User: The target is a CRISPR-associated protein from bacteria.

Target sequence: MTTWFISRHPGAIEWIKKQNIHIDRFVQHLDVDLIQKDDIVIGTLPVHMAAEVCEKGAKFYFLSINMNFEQRGKELTVEDLIAQGCRIVPYYVEQL

Starting antibody, heavy chain (H:) and light chain (L:), each numbered sequentially: VH: EVQLVESGGGLVQPGGSLRLSCAASGYTLSSYDIHWVRQAPGKGLEWVGYNEVFLDITNYNEKFKGRFTISSDKSKNTAYLQMNSLRAEDTAVYYCSRFNYRIGMDYWGQGTLVTVSS VL: DIQMTQSPSSLSASVGDRVTITCRASQAIVKALAWYQQKPGKAPKLLIYSATNLQTGVPSRFSGSGSGTDFTLTISSLQPEDFATYYCQERLKYPFTFGQGTKVEIK

Backbone model:
């Protein structure tokens, strides 16, 4: 069982490290072929890739950021992510 | 092979407390959610709530608000149902089940009987 | 909350009979429905998930159909070990809810 964190954003990486969550692999881009049953996958993925992750029997957690802020387009700090209510939310995604 | 074993049931007086355990083997507890379901004698199944073990998030059927607490101990691969302020209507067999987001409640324990009576 | 209504509440049947049990949801649940079998003194056993998918190890005489609000469990040729109580369950949103059960008895 491997816990993956997928993000290209340095602020998100620093944020997750402060959440008392064990992460085995930090990657900027997910190679879905490496995902195995019972793995944990955390981050932001295109919907079709999230569906492939779930189909393999891995548990997917979407990195949710409250984007109702007028600071869109600015570089986000760890303090900004915490203030905006950044969180990890489990989802099951399936192509119909 | 995946197994779930409940324990901690028994006879308790109204107003009392009891902690049920659900020992998991054959898989890592944090890779799945744990759900609790109960069944009163001669009755159907009733969902109690669940623990999302990896993030330690819980949700409860509002019926049990404030009286029941679901938790887990990853180091013991064990989930718990703490029941407080027990009432006669809480008399039931209590099951734990592993929840697979794709399949649902795919493995169940054998159940443990809780009897609330004077 | 979503209400799940099963029909019938009980039925009597003979070995070899085709048995049909229905389940109606109070609101659309797409295919977020499971069927369980429970024998006396035992835990429920998952038969069907996502309305139509047969769980591993479940005999092919069991099948599920339906989408939206109306769902059916079919046993094509009833066997002695199939006398049990059957429950449907939605898993669209919390609280998860079960139907009241259908007891299948020997005639």
């Amino acid at each position: 069982m491997t816990t993956w964190f997928i993000s290209r954003h340095p602020g998100a990486i620093e944020w997750i490290k402060k959440q008392n969550i064990h992460i085995d692999r930090f990657v900027q881009h997910l190679d879905v072929d490496l995902i195995q049953k019972d793995d944990i996958v955390i981050g932001t993925l295109p919907v079709h890739m999230a569906a492939e992750v779930c189909e393999k029997g891995a548990k997917f957690y979407f990195l949710s950021i409250n984007m109702n802020f007028e600071q869109r387009g600015k570089e986000l700090t760890v303090e900004d992510l915490i203030a905006q209510g950044c969180r990890i939310v489990p989802y099951y995604v399936e192509q119909l | 092979e995946v197994q779930l074993v409940e324990s901690g049931g028994g006879l308790v007086q109204p107003g009392g407390s009891l902690r049920l355990s659900c020992a998991a083997s054959g898989y890592t507890l944090s890779s799945y959610d744990i759900h609790w379901v109960r069944q009163a004698p001669g009755k159907g199944l009733e969902w109690v709530g669940y623990n999302e073990v990896f993030l330690d998030i819980t949700n409860y059927n509002e019926k049990f608000k404030g009286r029941f607490t679901i938790s887990s101990d990853k180091s013991k691969n064990t989930a718990y149902l703490q029941m407080n302020s027990l009432r006669a209507e809480d008399t039931a067999v209590y099951y734990c089940s592993r929840f697979n987001y794709r399949i649902g409640m795919d493995y169940w324990g054998q159940g443990t009987l809780v009897t609330v009576s004077s | 909350d979503i209400q799940m209504t099963q029909s019938p509440s009980s039925l009597s049947a003979s070995v070899g009979d085709r048995v049909t049990i229905t389940c109606r949801a109070s609101q659309a649940i797409v295919k977020a429905l499971a069927w369980y079998q429970q024998k006396p003194g035992k835990a429920p056993k998952l038969l069907i998930y996502s309305a139509t998918n047969l769980q591993t190890g479940v005999p092919s005489r069991f099948s599920g159909s339906g989408s939206g609000t109306d769902f059916t469990l079919t046993i094509s040729s009833l066997q002695p070990e199939d006398f049990a109580t059957y429950y449907c369950q939605e898993r669209l949103k919390y609280p998860f809810t079960f139907g009241q059960g259908t007891k299948v008895e020997i005639k």

All structures and binding effects here are computed from models, not measured, so each one is a prediction.

Verdict on H:p.Ser31Arg/H:p.Glu52Asp, which changes one residue in CDR-H1 and one in CDR-H2 of the starting design?

Expert: Beneficial, and by a large predicted margin, so the pair becomes the running best. H:Ser31 made one hydrogen bond, to the backbone of target Asp38. H:Arg31 keeps that bond, adds others to the backbone of target Thr2 and to target Thr3, and lies against target Met1 and Ile40. At position 52, the shorter Asp still forms the salt bridge with target Lys59 and the hydrogen bond to target Tyr61. The longer, charged Arg probably helps by reaching more of the target, but the mutations came together, so their shares can't be separated.

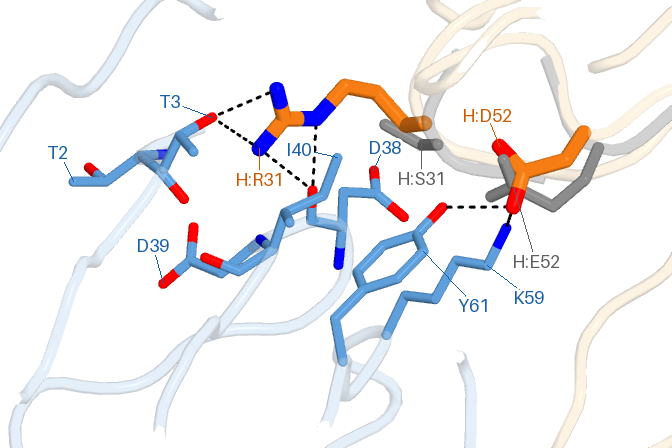
Close-up of H:p.Ser31Arg/H:p.Glu52Asp, with the old side chains gray, the new ones orange and target residues including Thr2, Thr3, Asp38, Ile40, Lys59 and Tyr61 blue. Here and below, any dashes link polar atoms that lie close in one sampled model; the text counts only contacts that most of the models share.

User: Starting from that running best, does H:p.Leu55Ile, in CDR-H2, leave binding intact?

Expert: Yes, essentially untouched, according to the prediction. The running best stays as it was, with Leu at this position. H:Leu55 rests against target Tyr61 and Ile88, and H:Ile55 does the same. Leu and Ile are both greasy and equal in size, which probably explains why this nonpolar patch accepts either one.

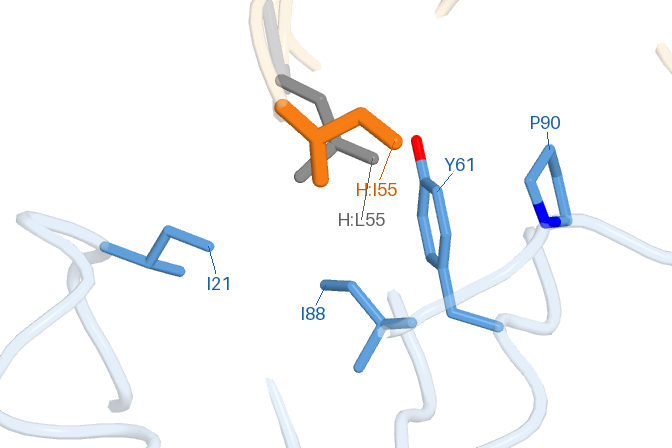
Close-up of H:p.Leu55Ile beside target Ile21, Tyr61, Ile88 and Pro90.

User: Now the same mutation with a partner in CDR-H1. Does H:p.Asp33Trp/H:p.Leu55Ile reduce how well the binder holds onto the target?

Expert: Yes, the predicted hold is much reduced, and the running best is unchanged. H:Asp33 formed a salt bridge with target Lys59; H:Trp33 leans on target Pro90 instead. H:Ile55 keeps its neighbors and also touches Pro90, while H:Phe54 loses its contact with target Thr3. Since H:p.Leu55Ile alone was neutral on this same background, suspicion falls on position 33. The likely reason is that Trp, having no charge, cannot pair with the positive Lys59.

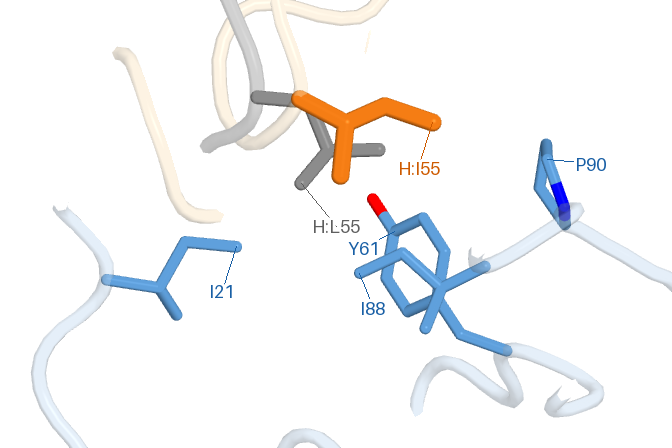
Close-up of H:p.Leu55Ile, from the variant that also carries H:p.Asp33Trp, beside target Ile21, Tyr61, Ile88 and Pro90.

User: Does H:p.Asp33Trp/L:p.Asn53Ser make this binder a better binder? The second mutation is in CDR-L2.

Expert: No, a much worse one by prediction, so it is not carried forward. Before the change, H:Asp33 held target Lys59 through its salt bridge, while L:Asn53 had no lasting contact with the target. With both mutations in place, the model can't settle on a reliable placement, so no new contacts can be read for either residue. Losing the negative charge opposite Lys59 is again a plausible cause, though this pair alone doesn't rule out a part for L:Ser53.

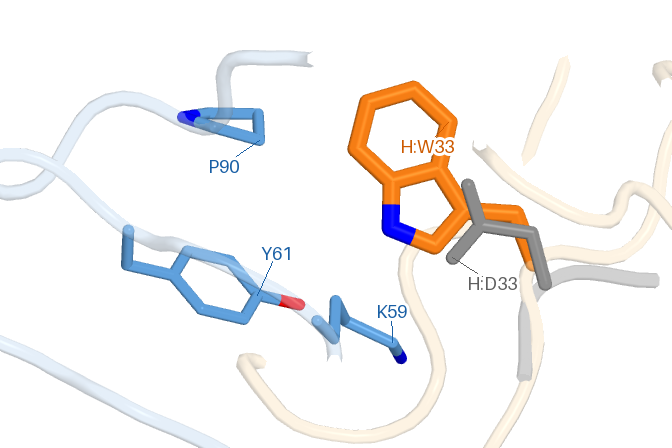
Close-up of H:p.Asp33Trp, from the variant that also carries L:p.Asn53Ser, beside target Lys59, Tyr61 and Pro90.

User: Is the H:p.Leu55Ile/H:p.Ile103Val variant, with mutations in CDR-H2 and CDR-H3, going to bind the target worse?

Expert: No, about equally well, the models predict, and the running best stands. H:Ile55 again covers target Tyr61 and Ile88 just as Leu did. H:Ile103 has no lasting contact with the target, and neither does the slightly smaller H:Val103. Both swaps trade one greasy side chain for a similar one, which fits the lack of any predicted effect.

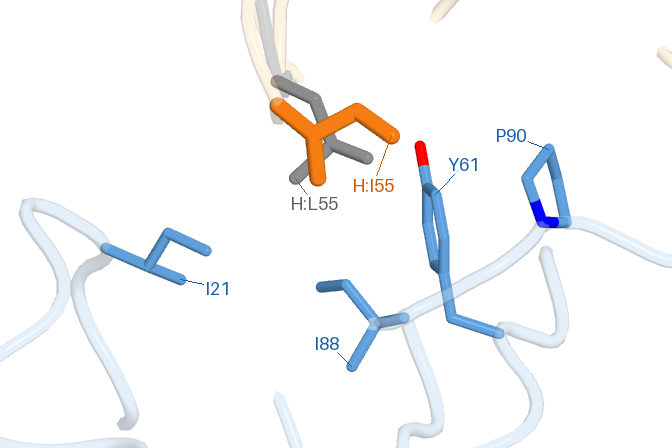
Close-up of H:p.Leu55Ile, from the variant that also carries H:p.Ile103Val, beside target Ile21, Tyr61, Ile88 and Pro90.

User: Verdict on H:p.Asp33Trp with nothing else changed from the running best?

Expert: Detrimental, with a large predicted loss; the running best keeps Asp. This trial isolates the mutation: Trp at position 33 is enough by itself to spoil the design. The salt bridge from H:Asp33 to target Lys59 can no longer form, and the model offers no dependable position for the new side chain. The lost charge pairing is the simplest inference, and Trp's bulk may add to the problem.

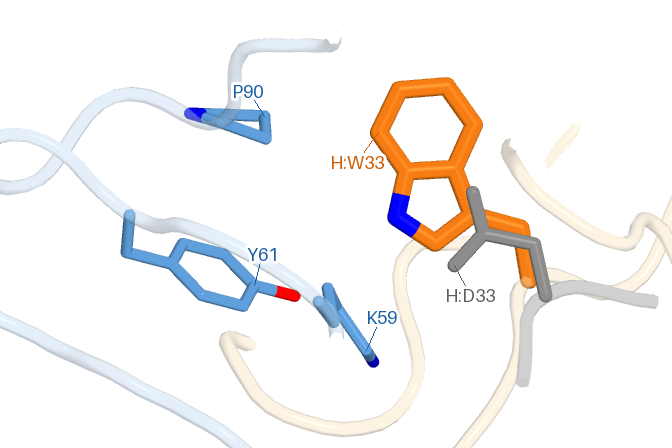
Close-up of H:p.Asp33Trp as a single mutation, beside target Lys59, Tyr61 and Pro90.

User: Does H:p.Asp52Ser, in CDR-H2, leave binding intact?

Expert: No, it is predicted to impair binding severely, so Asp52 stays in the running best. H:Asp52 had a salt bridge with target Lys59, plus a hydrogen bond and close contact with target Tyr61. H:Ser52 is polar but uncharged, so it cannot replace the salt bridge, and the model finds no trustworthy arrangement for it. Lys59 probably needs the negative charge here as well as the one at position 33.

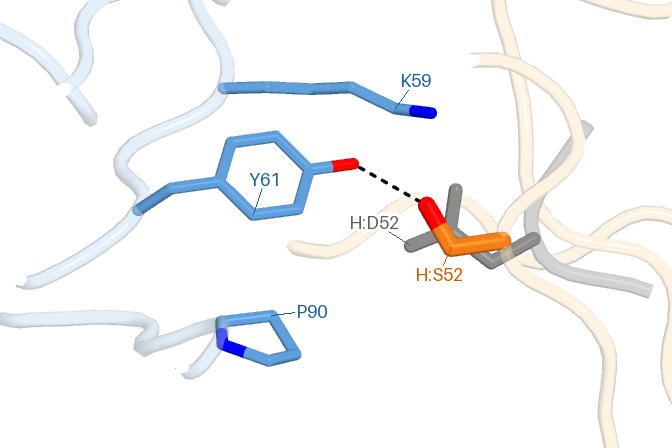
Close-up of H:p.Asp52Ser beside target Lys59, Tyr61 and Pro90.

User: Does H:p.Asn100Ser, in CDR-H3, reduce how well the binder holds onto the target?

Expert: No, the predicted hold becomes firmer, and this variant is the new running best. Neither H:Asn100 nor H:Ser100 has a lasting contact with the target, so any benefit must be indirect. Elsewhere, H:Tyr32 gains a hydrogen bond to target Lys37, while H:Tyr101 loses its contact with target Pro90. That is one gain and one loss, which doesn't clearly explain the improvement.

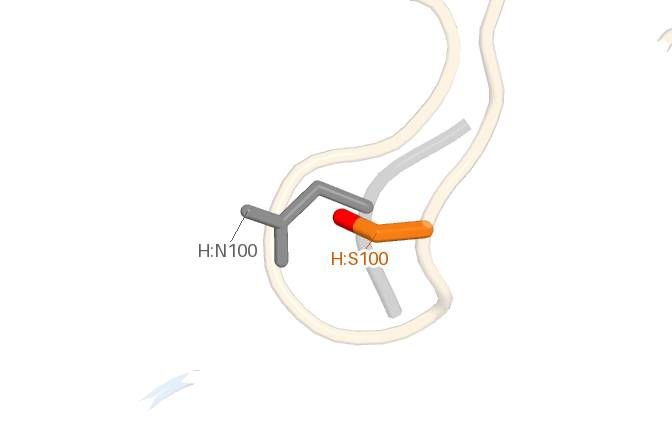
Close-up of H:p.Asn100Ser, with no target residue close enough to be drawn.

User: On this new running best, does H:p.Asp33Trp make the binder a better binder?

Expert: No, a worse one by prediction, though the drop is not as large as on the previous background. The running best keeps Asp33. This time the model does place the new side chain: H:Trp33 lies against target Lys59 and Pro90. It touches Lys59 but has no charge to pair with it, so the contact probably doesn't make up for the missing salt bridge.

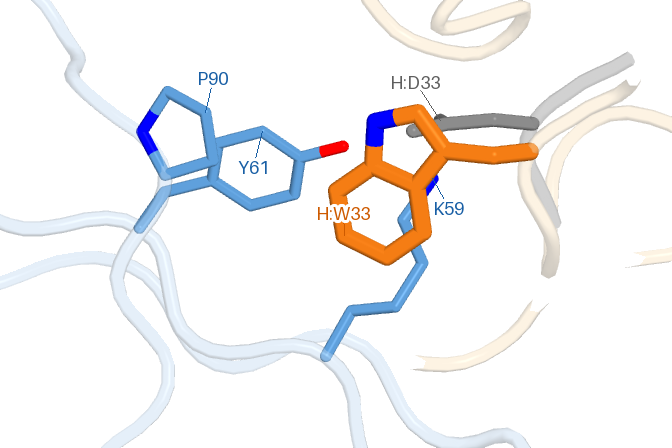
Close-up of H:p.Asp33Trp on the background carrying H:Ser100, beside target Lys59, Tyr61 and Pro90.

User: Is the H:p.Asp33Trp/L:p.Ile29Val variant, which adds a mutation in CDR-L1, going to bind the target worse?

Expert: Yes, worse, the models predict, and it is dropped. H:Trp33 sits against target Lys59 and Pro90 as it did in the single mutant, and the salt bridge is missing again. L:Ile29 had no lasting contact with the target, and L:Val29 has none either. The single mutant was already predicted to be worse, so H:Trp33 is sufficient to account for a loss, and nothing suggests that L:Val29 rescues it.

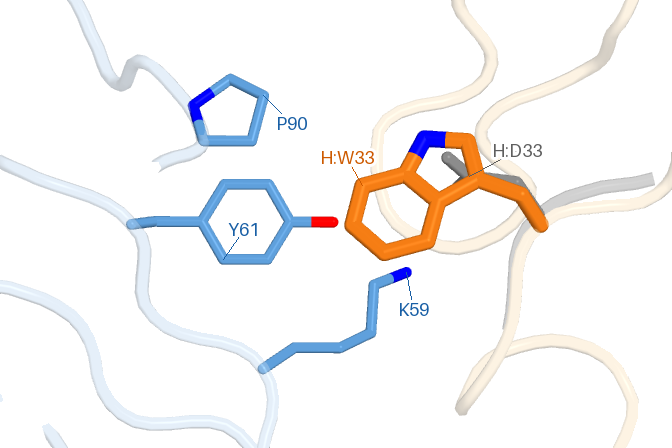
Close-up of H:p.Asp33Trp, from the variant that also carries L:p.Ile29Val, beside target Lys59, Tyr61 and Pro90.

User: Verdict on H:p.Leu55Ile/L:p.Arg91Tyr, which pairs the familiar CDR-H2 swap with one in CDR-L3?

Expert: Beneficial by prediction, and the pair is carried forward as the new running best. The contacts don't say why. H:Ile55 meets target Tyr61 and Ile88 as Leu did, and neither L:Arg91 nor L:Tyr91 has a lasting contact with the target. H:p.Leu55Ile was neutral by itself on an earlier background, which hints that L:Tyr91 matters, but no trial tests L:Tyr91 alone.

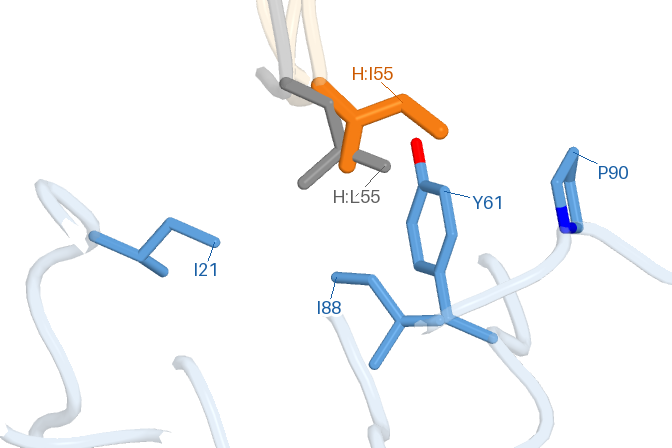
Close-up of H:p.Leu55Ile, from the variant that also carries L:p.Arg91Tyr, beside target Ile21, Tyr61, Ile88 and Pro90.

User: Does H:p.Asp33Gln/H:p.Phe54Arg, in CDR-H1 and CDR-H2, leave binding intact?

Expert: No, it is predicted to impair binding badly, and the running best is kept. H:Asp33 supplied the salt bridge to target Lys59, and H:Phe54 sat among target Thr3, Ile21, Ile40, Ile42 and Tyr61. The model can't place either replacement reliably. Gln lacks the charge for Lys59, and Arg puts a positive charge where a greasy ring had mostly nonpolar neighbors. Either change could plausibly hurt, and this trial can't divide the blame.

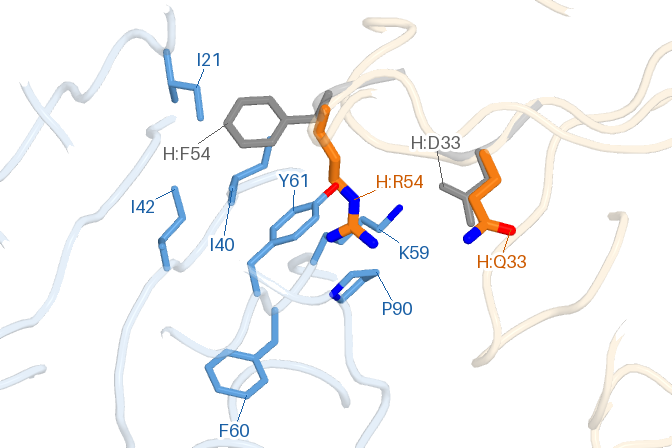
H:p.Asp33Gln/H:p.Phe54Arg laid onto the earlier design's pose, beside target residues including Ile21, Ile40, Ile42, Lys59 and Tyr61.

User: Does H:p.Asp33Glu/L:p.Val30Pro, in CDR-H1 and CDR-L1, reduce how well the binder holds onto the target?

Expert: Yes, the predicted hold is greatly reduced, so the running best doesn't change. The contacts leave this unexplained: H:Glu33 still forms the salt bridge with target Lys59, and position 30 of the light chain has no lasting target contact before or after. Glu is longer than Asp, and proline is unusually rigid, so either could be at fault. What the trial does show is that keeping this salt bridge doesn't guarantee a good prediction.

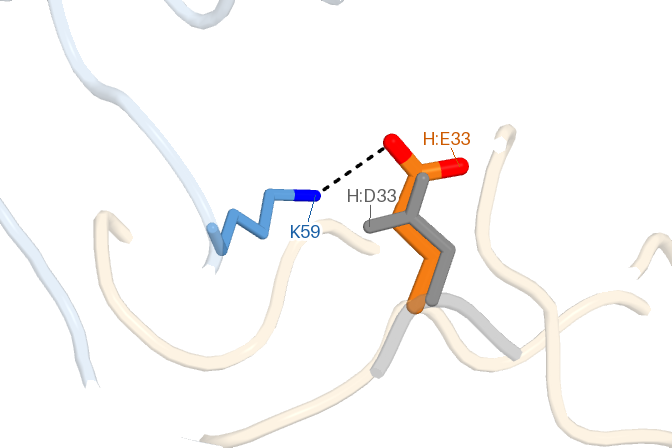
Close-up of H:p.Asp33Glu, from the variant that also carries L:p.Val30Pro, beside target Lys59.

User: Does H:p.Arg31Asn/H:p.Tyr101Glu, in CDR-H1 and CDR-H3, make this binder a better binder?

Expert: No, a far worse one by prediction, and it is set aside. H:Arg31 touched target Met1 and Ile40 and hydrogen-bonded to target Thr3 and the backbone of target Asp38. H:Tyr101 lay against target Tyr92. Neither new residue gets a dependable placement. Asn is shorter than Arg, and Glu swaps an aromatic ring for a charge, so both probably give up contact, but their effects can't be told apart.

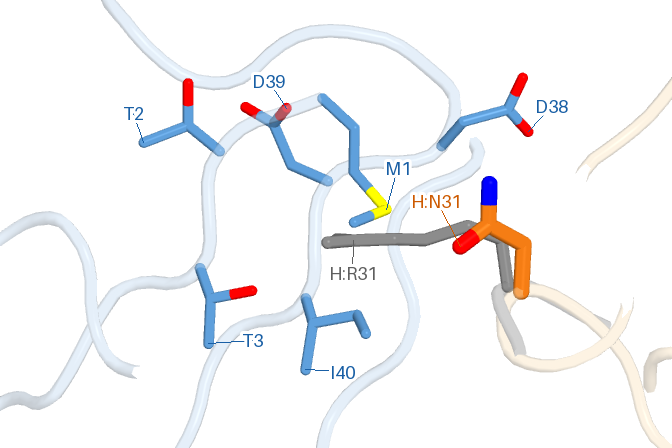
Close-up of H:p.Arg31Asn, from the variant that also carries H:p.Tyr101Glu, beside target residues including Met1, Thr3, Asp38 and Ile40.

User: Is the H:p.Arg31Tyr/H:p.Tyr101Phe variant going to bind the target worse?

Expert: Yes, much worse, the models predict, so the running best stands. H:Tyr31 still touches target Met1 and Ile40, and now Asp38, but the hydrogen bonds made by Arg are gone. H:Phe101 stays against target Tyr92. The whole pose also shifts, and H:Thr28 loses its contact with Met1. The missing hydrogen bonds at position 31 are the likelier cause, although the paired mutation leaves some doubt.

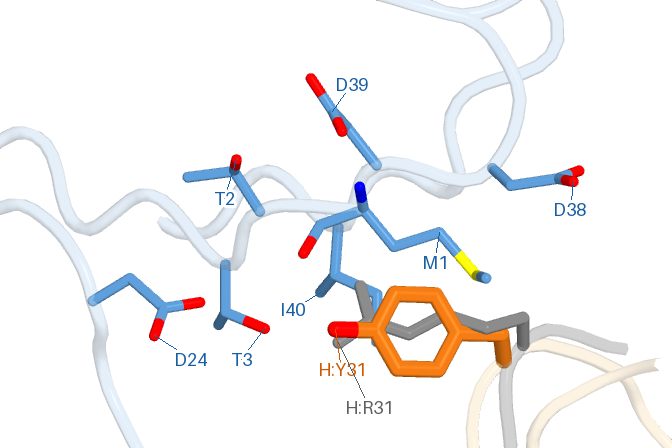
Close-up of H:p.Arg31Tyr, from the variant that also carries H:p.Tyr101Phe, beside target residues including Met1, Thr3, Asp38 and Ile40.

User: Which design is best overall, and what does this target want from a binder?

Expert: The best is the variant carrying H:p.Ser31Arg/H:p.Glu52Asp/H:p.Leu55Ile/H:p.Asn100Ser/L:p.Arg91Tyr, predicted to bind far better than the starting design.

Final design: VH: EVQLVESGGGLVQPGGSLRLSCAASGYTLSRYDIHWVRQAPGKGLEWVGYNDVFIDITNYNEKFKGRFTISSDKSKNTAYLQMNSLRAEDTAVYYCSRFSYRIGMDYWGQGTLVTVSS VL: DIQMTQSPSSLSASVGDRVTITCRASQAIVKALAWYQQKPGKAPKLLIYSATNLQTGVPSRFSGSGSGTDFTLTISSLQPEDFATYYCQEYLKYPFTFGQGTKVEIK

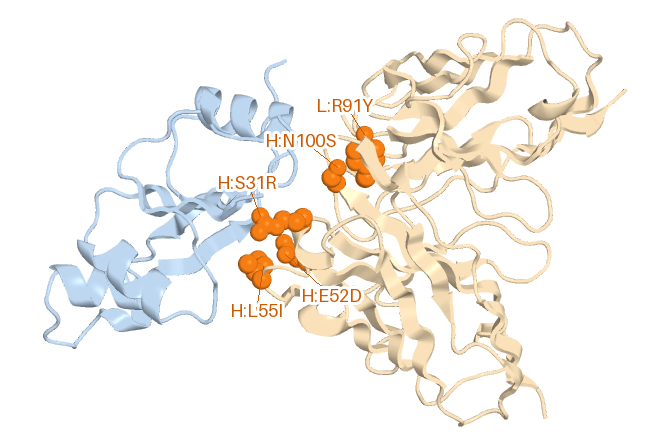
The whole final complex, with the target pale blue, the binder pale orange and the side chains that differ from the start shown as orange spheres.

The modelled interface is carried by the heavy chain, and its center is target Lys59. The predictions favor Asp at both H:33 and H:52. Trp at 33 and Ser at 52 each lowered the prediction when tested alone, so avoid uncharged residues there. Glu at 33 kept the salt bridge but was tested only beside a proline, so it remains doubtful.

At H:31 the predictions favor Arg, which is long and able to hydrogen-bond near target Thr3 and Asp38. Ser, Asn and Tyr all fared worse there, though always alongside a second mutation.

The nonpolar patch around target Ile21, Ile40, Ile42, Tyr61 and Ile88 suits greasy side chains: Phe at H:54, and Leu or Ile at H:55. Arg at 54 looks like a poor choice, but it was tried only together with a change at 33. At H:101, an aromatic ring against target Tyr92 seems sensible, and Glu is a risk; neither point was isolated.

Finally, residues away from the interface can matter. Ser at H:100 helped by itself, and Tyr at L:91 may have helped, with no direct contact to explain either.